Q: The target is the iron-sulfur cluster assembly protein CyaY from Betaproteobacteria. The site is mostly β-strands, with hydrophobic side chains lying among polar and charged ones. How can a nanobody cover the greasy parts while satisfying their polar neighbours?

The target sequence is: MQNPIEKIEDSEFKEFANLAIDKVEQALEKLFETTDFDVDTERQGSNVLNIKFPNNTVIVINLQTPLHELWLAAKEGGYHFRWAGTKASPLWLDTKTNEEFFTAVSRHISKQGGVNLTIN

The starting nanobody is: QVQLQESGGGSVQAGGSLRLSCVASGSISIIFGVDWYRQAPGKQRELVAGIADDGRTYYGDFVKGRFTISRDNAKNTVYLQMDSLKPEDTAVYYCAAFIQSLSGPWRLYWGHGTQVTVSS

Here is the predicted structure of the unmutated complex.
């Protein structure tokens, strides 16, 4: 199985990375609509999503275009996710552990928000 | 409480060298990554170089091997060694970093900038 990570163009990276951020935002919006969960989200341009929790902690998701990575800054630490998918099957994997991006984001949001969120 | 401070700017003749420093101070828990940007009058701010918390470095295309970014974690300092300077490098140089403070959330911090002037 070939990993095409070295062939992805900056514009393709930005497209797939923004789709990932959109998915996180949509999951948070749905959770807010169906529960008492209340977070503030804010985009800073197309590259940064800030998630502010009621307990004054934050998660930041940032596109790092020169490296073709999604960066996740959470209370427990900072994490880097490399593109490891295909155009038909997007996939982002932690550069140290190979943990999948949405699994990691779900875990950190759930811990910091005191909720059970699963983003696929 | 957290601050970034640039230093090391100044005037130099074409072909000369300068070393910029970016010092992070205050109640710091984690520095996720540090970028250097520059902005000349009437131009957009552009990435010069960056260093991730895992030590990977990256550079803007115009650098072409002339600049080297490095860090000293014991001093919370990032350095930009600028060699073979050209008049086109004249700009205000800013450092920016995602920092988690000991008592607060992740935030993007910017320094105030340091002027670099390269004369022909």
């Amino acid at each position: 199985m070939q990993n095409p990570i070295e062939k992805i163009e900056d514009s393709e990276f930005k497209e797939f990375a923004n789709l990932a951020i959109d998915k996180v935002e949509q999951a948070l919006e749905k959770l807010f609509e169906t529960t008492d969960f209340d977070v503030d989200t804010e985009r800073q341009g197309s590259n940064v999503l800030n998630i502010k929790f009621p307990n004054n902690t934050v998660i930041v998701i940032n596109l790092q275009t020169p490296l073709h990575e999604l960066w996740l800054a959470a209370k427990e630490g900072g994490y880097h996710f490399r593109w490891a998918g295909t155009k038909a099957s997007p996939l982002w994997l932690d550069t140290k552990t190979n943990e999948e991006f949405f699994t990691a984001v779900s875990r950190h949001i759930s811990k910091q928000g005191g909720v059970n969120l699963t983003i696929n | 409480q957290v601050q970034l401070q640039e230093s090391g700017g100044g005037s130099v003749q074409a072909g000369g060298s300068l070393r910029l420093s970016c010092v992070a101070s205050g109640s710091i828990s984690i520095i996720f990554g540090v970028d250097w940007y520059r902005q000349a009058p009437g131009k957009q701010r552009e990435l010069v170089a960056g260093i991730a918390d895992d030590g990977r470095t990256y550079y803007g295309d115009f650098v072409k091997g002339r600049f080297t970014i490095s860090r000293d974690n014991a001093k919370n300092t990032v350095y930009l060694q600028m060699d073979s300077l050209k008049p086109e490098d004249t700009a205000v140089y800013y450092c920016a970093a995602f920092i988690q403070s000991l008592s607060g959330p992740w935030r993007l911090y910017w320094g105030h900038g340091t002027q670099v002037t390269v004369s022909s």

A: Comparing mutants offers clues. Every structure and binding effect here is computed, not measured. Numbering runs sequentially along each chain, without an antibody scheme, and all swaps are in the binder.

Q: What does R56→Y do in CDR2?

A: R56 forms a salt bridge with the target's E69. The mutant is predicted to bind worse, and its placement is uncertain. Tyrosine has no positive charge, so losing the ion pair is a likely cause.

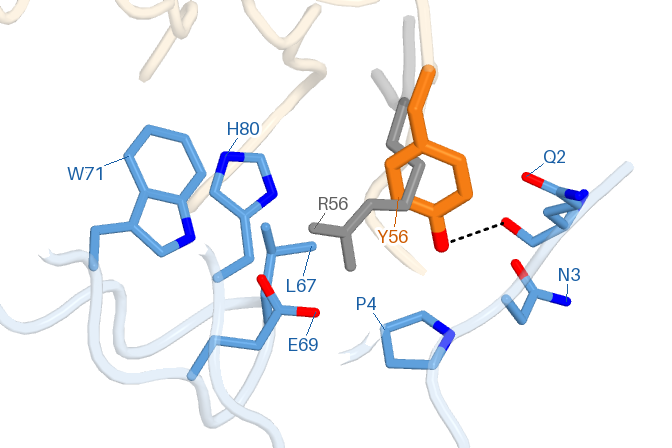
R56→Y near target L67, E69, W71 and H80, with the old side chain gray, the new one orange and target residues blue. Only one of the repeated predictions is pictured each time, with dashes for its possible hydrogen bonds; a bond that most other predictions lack is treated as absent in the text.

Q: And the smaller R56→T?

A: This replaces the same partner of target E69, and the predicted effect is negative. No reliable arrangement emerges; threonine is neutral and probably too short to reach. The starting design stays.

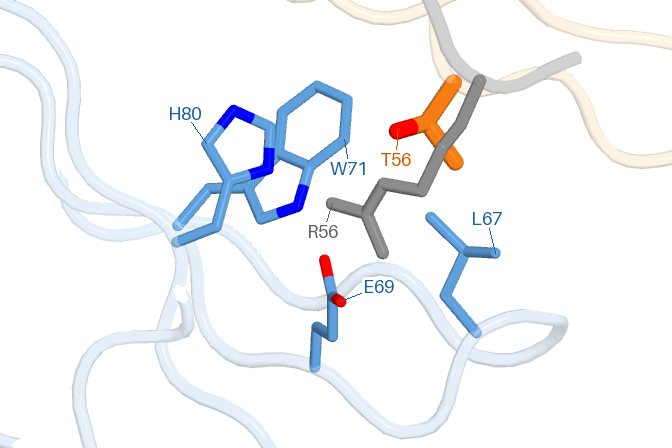
R56→T beside target L67, E69, W71 and H80.

Q: What about G33→Y in CDR1?

A: G33 only grazes the target's W71. The swap is predicted to boost binding greatly. Y33 rests against W71, and binder Y58, F98 and W106 gain contacts with target W71, A73 and G77, respectively. The ring plausibly fills space that glycine leaves empty. This becomes the best design so far.

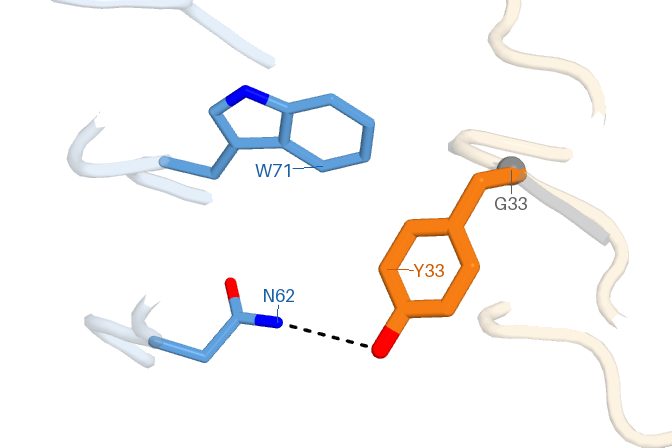
G33→Y with target N62 and W71.

Q: From there, what if Y33→P accompanies P105→A in CDR3?

A: Y33 lies against target W71, and P105 against target V58. This mutant is predicted to bind far worse. P33 still meets W71, but A105 hardly reaches V58. Other contacts rearrange, with binder F32 losing target H80 and binder Y58 losing W71, despite gains elsewhere. Proline may distort CDR1, though either swap could be responsible.

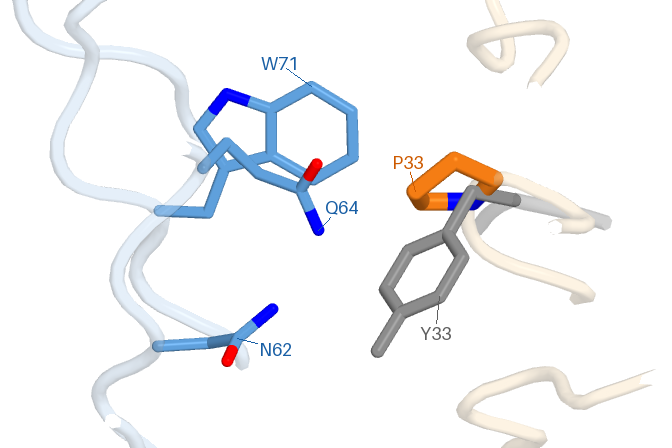
Y33→P with target N62, Q64 and W71.

Q: How does Y33→T fare alone?

A: It removes the ring lying on target W71, and the predicted effect is strongly negative. The complex cannot be modelled with confidence. Threonine probably covers too little of the tryptophan.

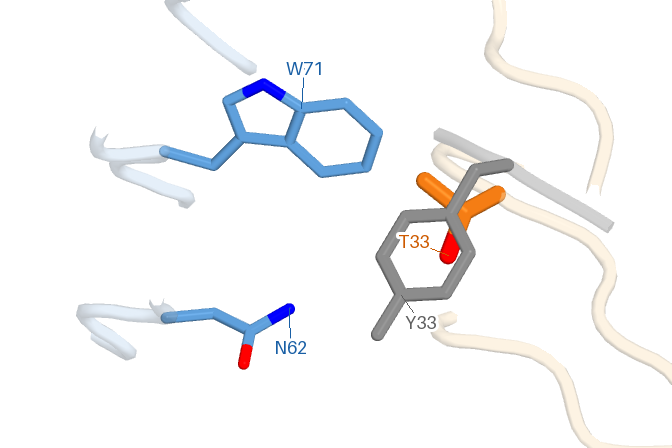
Y33→T beside target N62 and W71.

Q: What does D54→E do in CDR2?

A: D54 just brushes the target's H80. Lengthening it is predicted to diminish binding sharply, leaving no dependable pose. The charge is unchanged, and that faint contact doesn't explain the result.

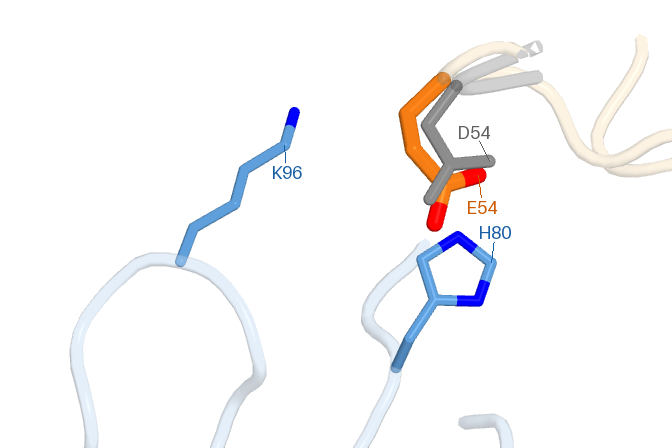
D54→E near target H80 and K96.

Q: Suppose Y33→F is paired with Y58→N?

A: Both tyrosines touch target W71, and Y58, in CDR2, also lies along target Q64, P66 and L67. The pair is predicted to bind much worse, with uncertain geometry. Losing Y58's broad ring could matter, as could losing Y33's hydroxyl; this mutant cannot separate them.

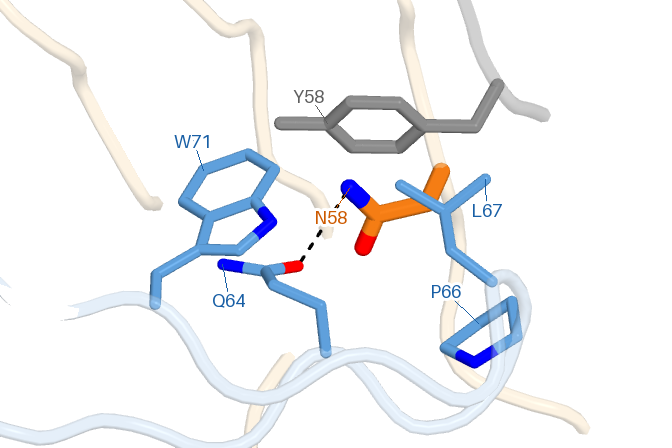
Y58→N with target Q64, P66, L67 and W71.

Q: What about introducing a charge with Y33→E?

A: The tyrosine's contact is again target W71. The predicted effect is large and negative, and no clear binding mode appears. Glutamate is costly to strip of water and probably a poor cover for an indole ring.

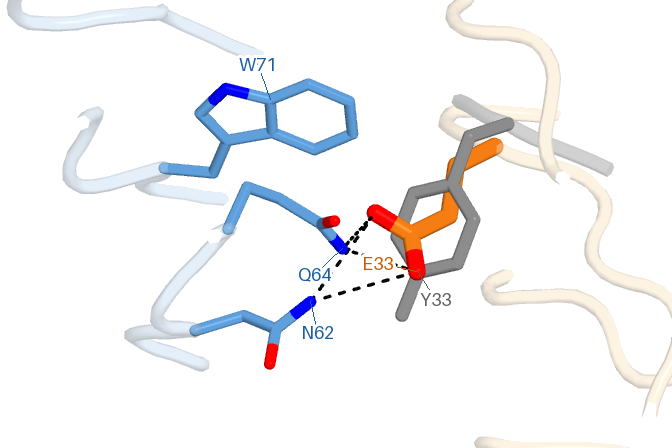
Y33→E near target N62, Q64 and W71.

Q: And F32→M together with R56→Q?

A: F32, in CDR1, nestles among target W71, L72, A73, G78, Y79 and H80, while R56 pairs with target E69. These swaps are predicted to diminish binding greatly, and the new contacts are unclear. An aromatic ring and a charge vanish together, so neither takes sole blame.

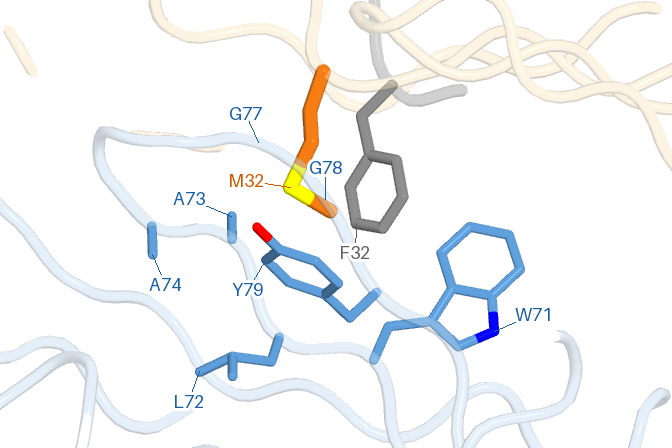
F32→M among target W71, L72, A73, G78 and Y79.

Q: What happens with Q100→Y in CDR3?

A: Q100 skims the target's A74 and K75. The mutant is predicted to bind worse. Tyrosine makes only a glancing contact with K75, apparently adding bulk without useful packing.

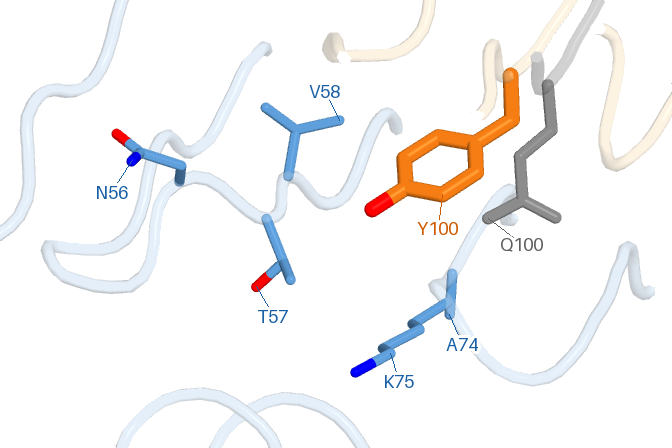
Q100→Y near target N56, V58, A74 and K75.

Q: How about F32→I by itself?

A: F32 spans the target strands carrying W71 and H80. The predicted effect is strongly negative, with no trustworthy placement. Isoleucine is hydrophobic too, but its branched shape probably cannot lie across the strands as a flat ring does.

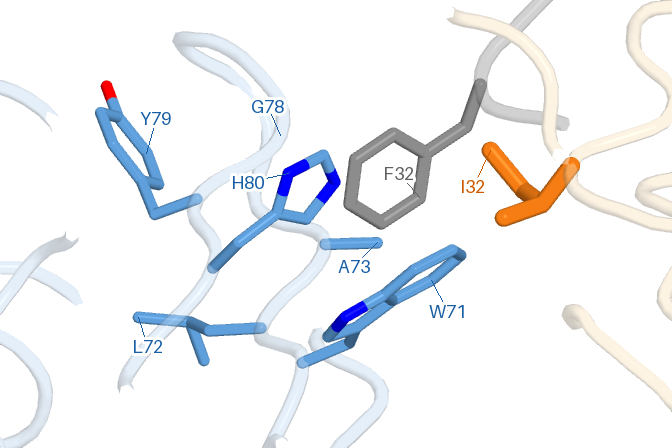
F32→I with target W71, L72, A73, G78, Y79 and H80.

Q: And F32→L, which branches farther from the backbone?

A: The ring being replaced covers that same patch. Leucine is also predicted to bind far worse, and its pose is unresolved. This suggests that hydrophobicity alone is insufficient here.

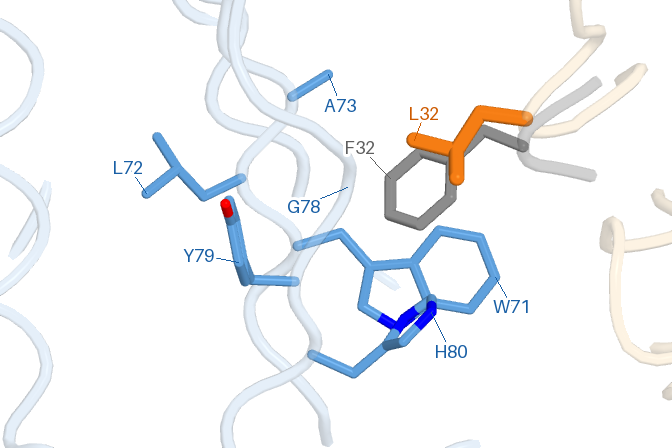
F32→L with target W71, L72, A73, G78, Y79 and H80.

Q: What does R56→T do now that the binder has Y33?

A: R56 still pairs with target E69. Here the swap is predicted to diminish binding severely, and no convincing complex forms. Y33 apparently cannot compensate for the missing arginine.

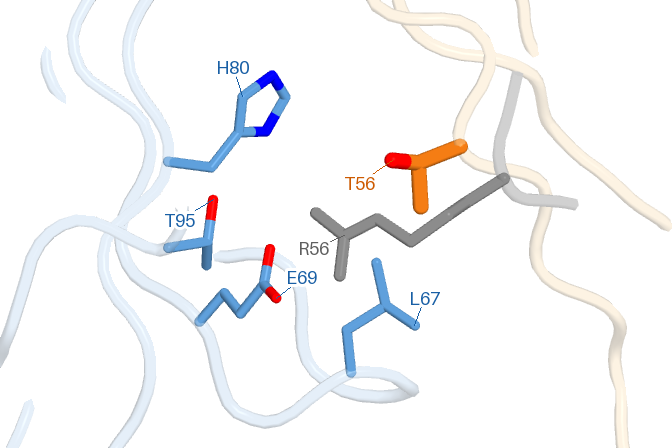
R56→T near target L67, E69, H80 and T95.

Q: What if R56→D reverses the charge?

A: The salt bridge to target E69 is again at stake. The predicted effect is negative. D56 lightly touches target H80, while binder P105 and W106 lose target V58 and G77. The broken ion pair probably contributes, but the contacts don't explain why aspartate costs less than threonine.

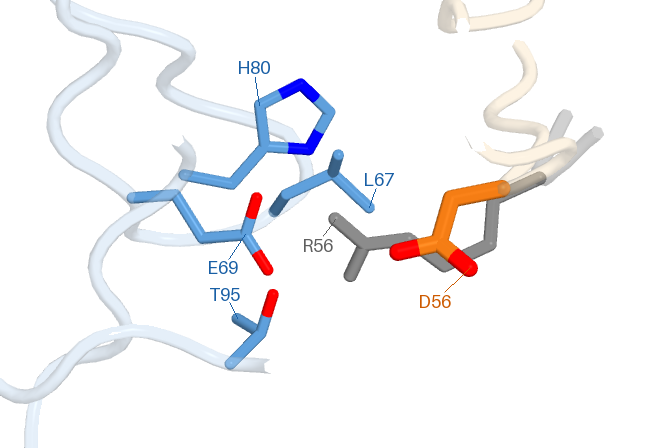
R56→D near target L67, E69, H80 and T95.

Q: How does Y33→M fare?

A: It exchanges the ring on target W71 for a flexible chain. The mutant is predicted to bind much worse, without a well-defined pose. Methionine may lack the rigid, broad surface this spot favors.

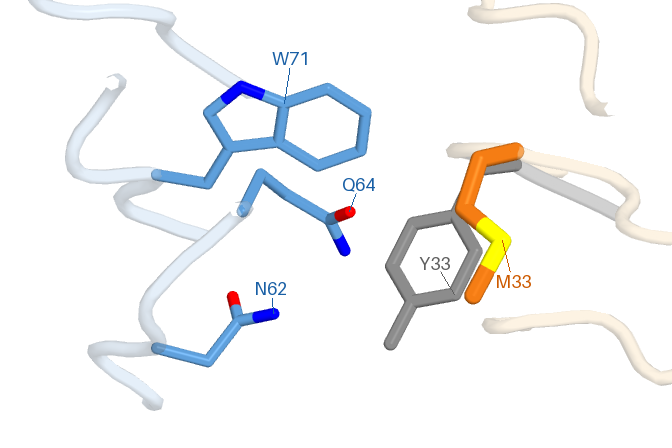
Y33→M beside target N62, Q64 and W71.

Q: And Y58→D?

A: Y58 covers target Q64, P66, L67 and W71. The predicted effect is heavily negative, and the docking is uncertain. A short, charged side chain seems ill suited to that largely nonpolar patch.

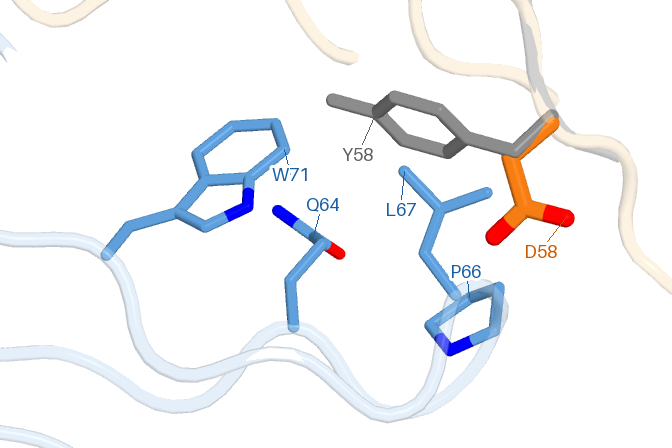
Y58→D laid onto the earlier design's pose, with target Q64, P66, L67 and W71.

Q: What about combining D54→G and R56→D?

A: D54 sits at the edge of target H80, and R56 bridges to target E69. Together the swaps are predicted to diminish binding greatly, with no reliable geometry. The cost exceeds that of R56→D alone, perhaps because glycine loosens CDR2. The best design so far still carries only G33→Y.

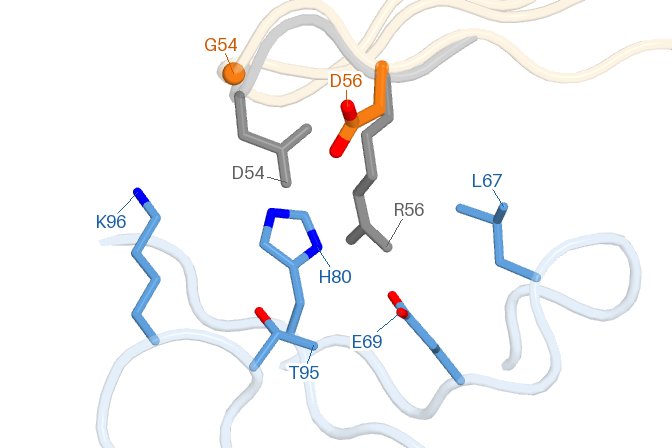
D54→G and R56→D laid onto the earlier design's pose, near target E69, H80 and K96.

Q: What do P105→V and L108→F do together in CDR3?

A: P105 leans on target V58, while L108 has no lasting target contact. The predicted effect is positive. Neither new residue holds a steady contact, and binder Y58 loses target W71, so the contacts don't account for the gain. Both swaps carry forward, with neither credited alone.

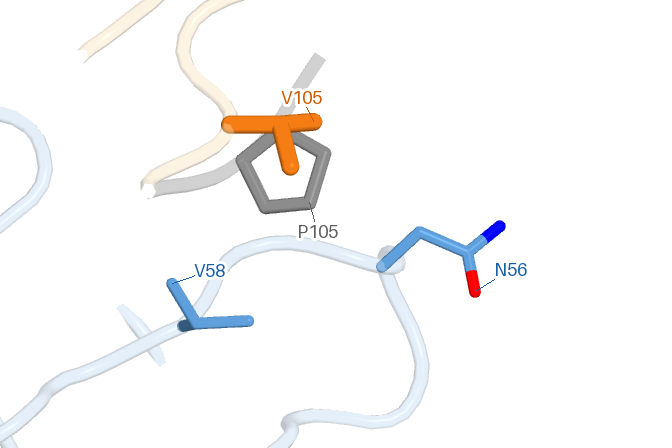
P105→V near target N56 and V58.

Q: On that background, what about F98→L?

A: F98, in CDR3, contacts target V60 and A73. This mutant is predicted to bind far better, and the swap is kept. L98 stays against V60, which binder F108 now also reaches. The smaller side chain may make room for that ring to settle.

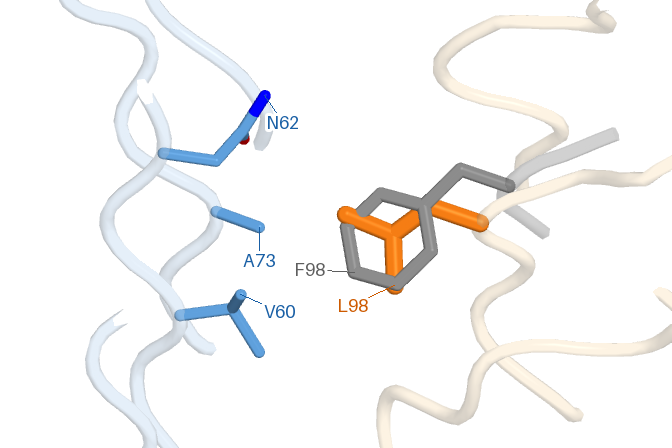
F98→L with target V60, N62 and A73.

Q: Which design comes out best overall?

A: The one carrying G33→Y, F98→L, P105→V and L108→F. It is predicted to bind far better than the start, with a confidently modelled interface.

Its sequence is: QVQLQESGGGSVQAGGSLRLSCVASGSISIIFYVDWYRQAPGKQRELVAGIADDGRTYYGDFVKGRFTISRDNAKNTVYLQMDSLKPEDTAVYYCAALIQSLSGVWRFYWGHGTQVTVSS

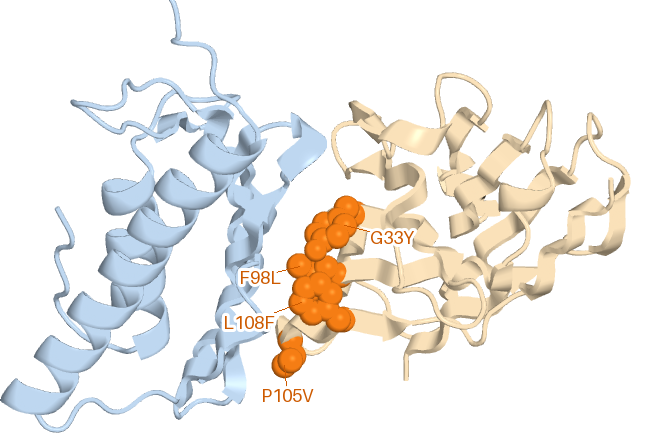
The whole final complex, with the target pale blue, the binder pale orange and side chains that differ from the start as orange spheres.

Q: So what does this target want from a binder?

A: The predictions favor aromatic rings around target W71. Binder F32 lies across the strands, Y33 covers W71 and hydrogen-bonds to target N62, and Y58 extends onto target P66 and L67. Beside them, the models favor binder R56 pairing with target E69, and retain a hydrogen bond from binder D53 to target H80, with binder D54 alongside.

In CDR3, they favor hydrophobic side chains that fit together over the target's valines: L98 on V60, V105 on V58, and F108 on V48 and V60. Binder Q100 and W106 hydrogen-bond to the target backbone at K75 and A74, respectively, though no mutant tests W106 or D53.

The predictions argue against nonaromatic replacements at binder positions 32, 33 and 58, giving up R56, lengthening D54 or putting tyrosine at 100. Size appears to depend on the spot: the models prefer a large ring at 33, but leucine over phenylalanine at 98 when F108 is present.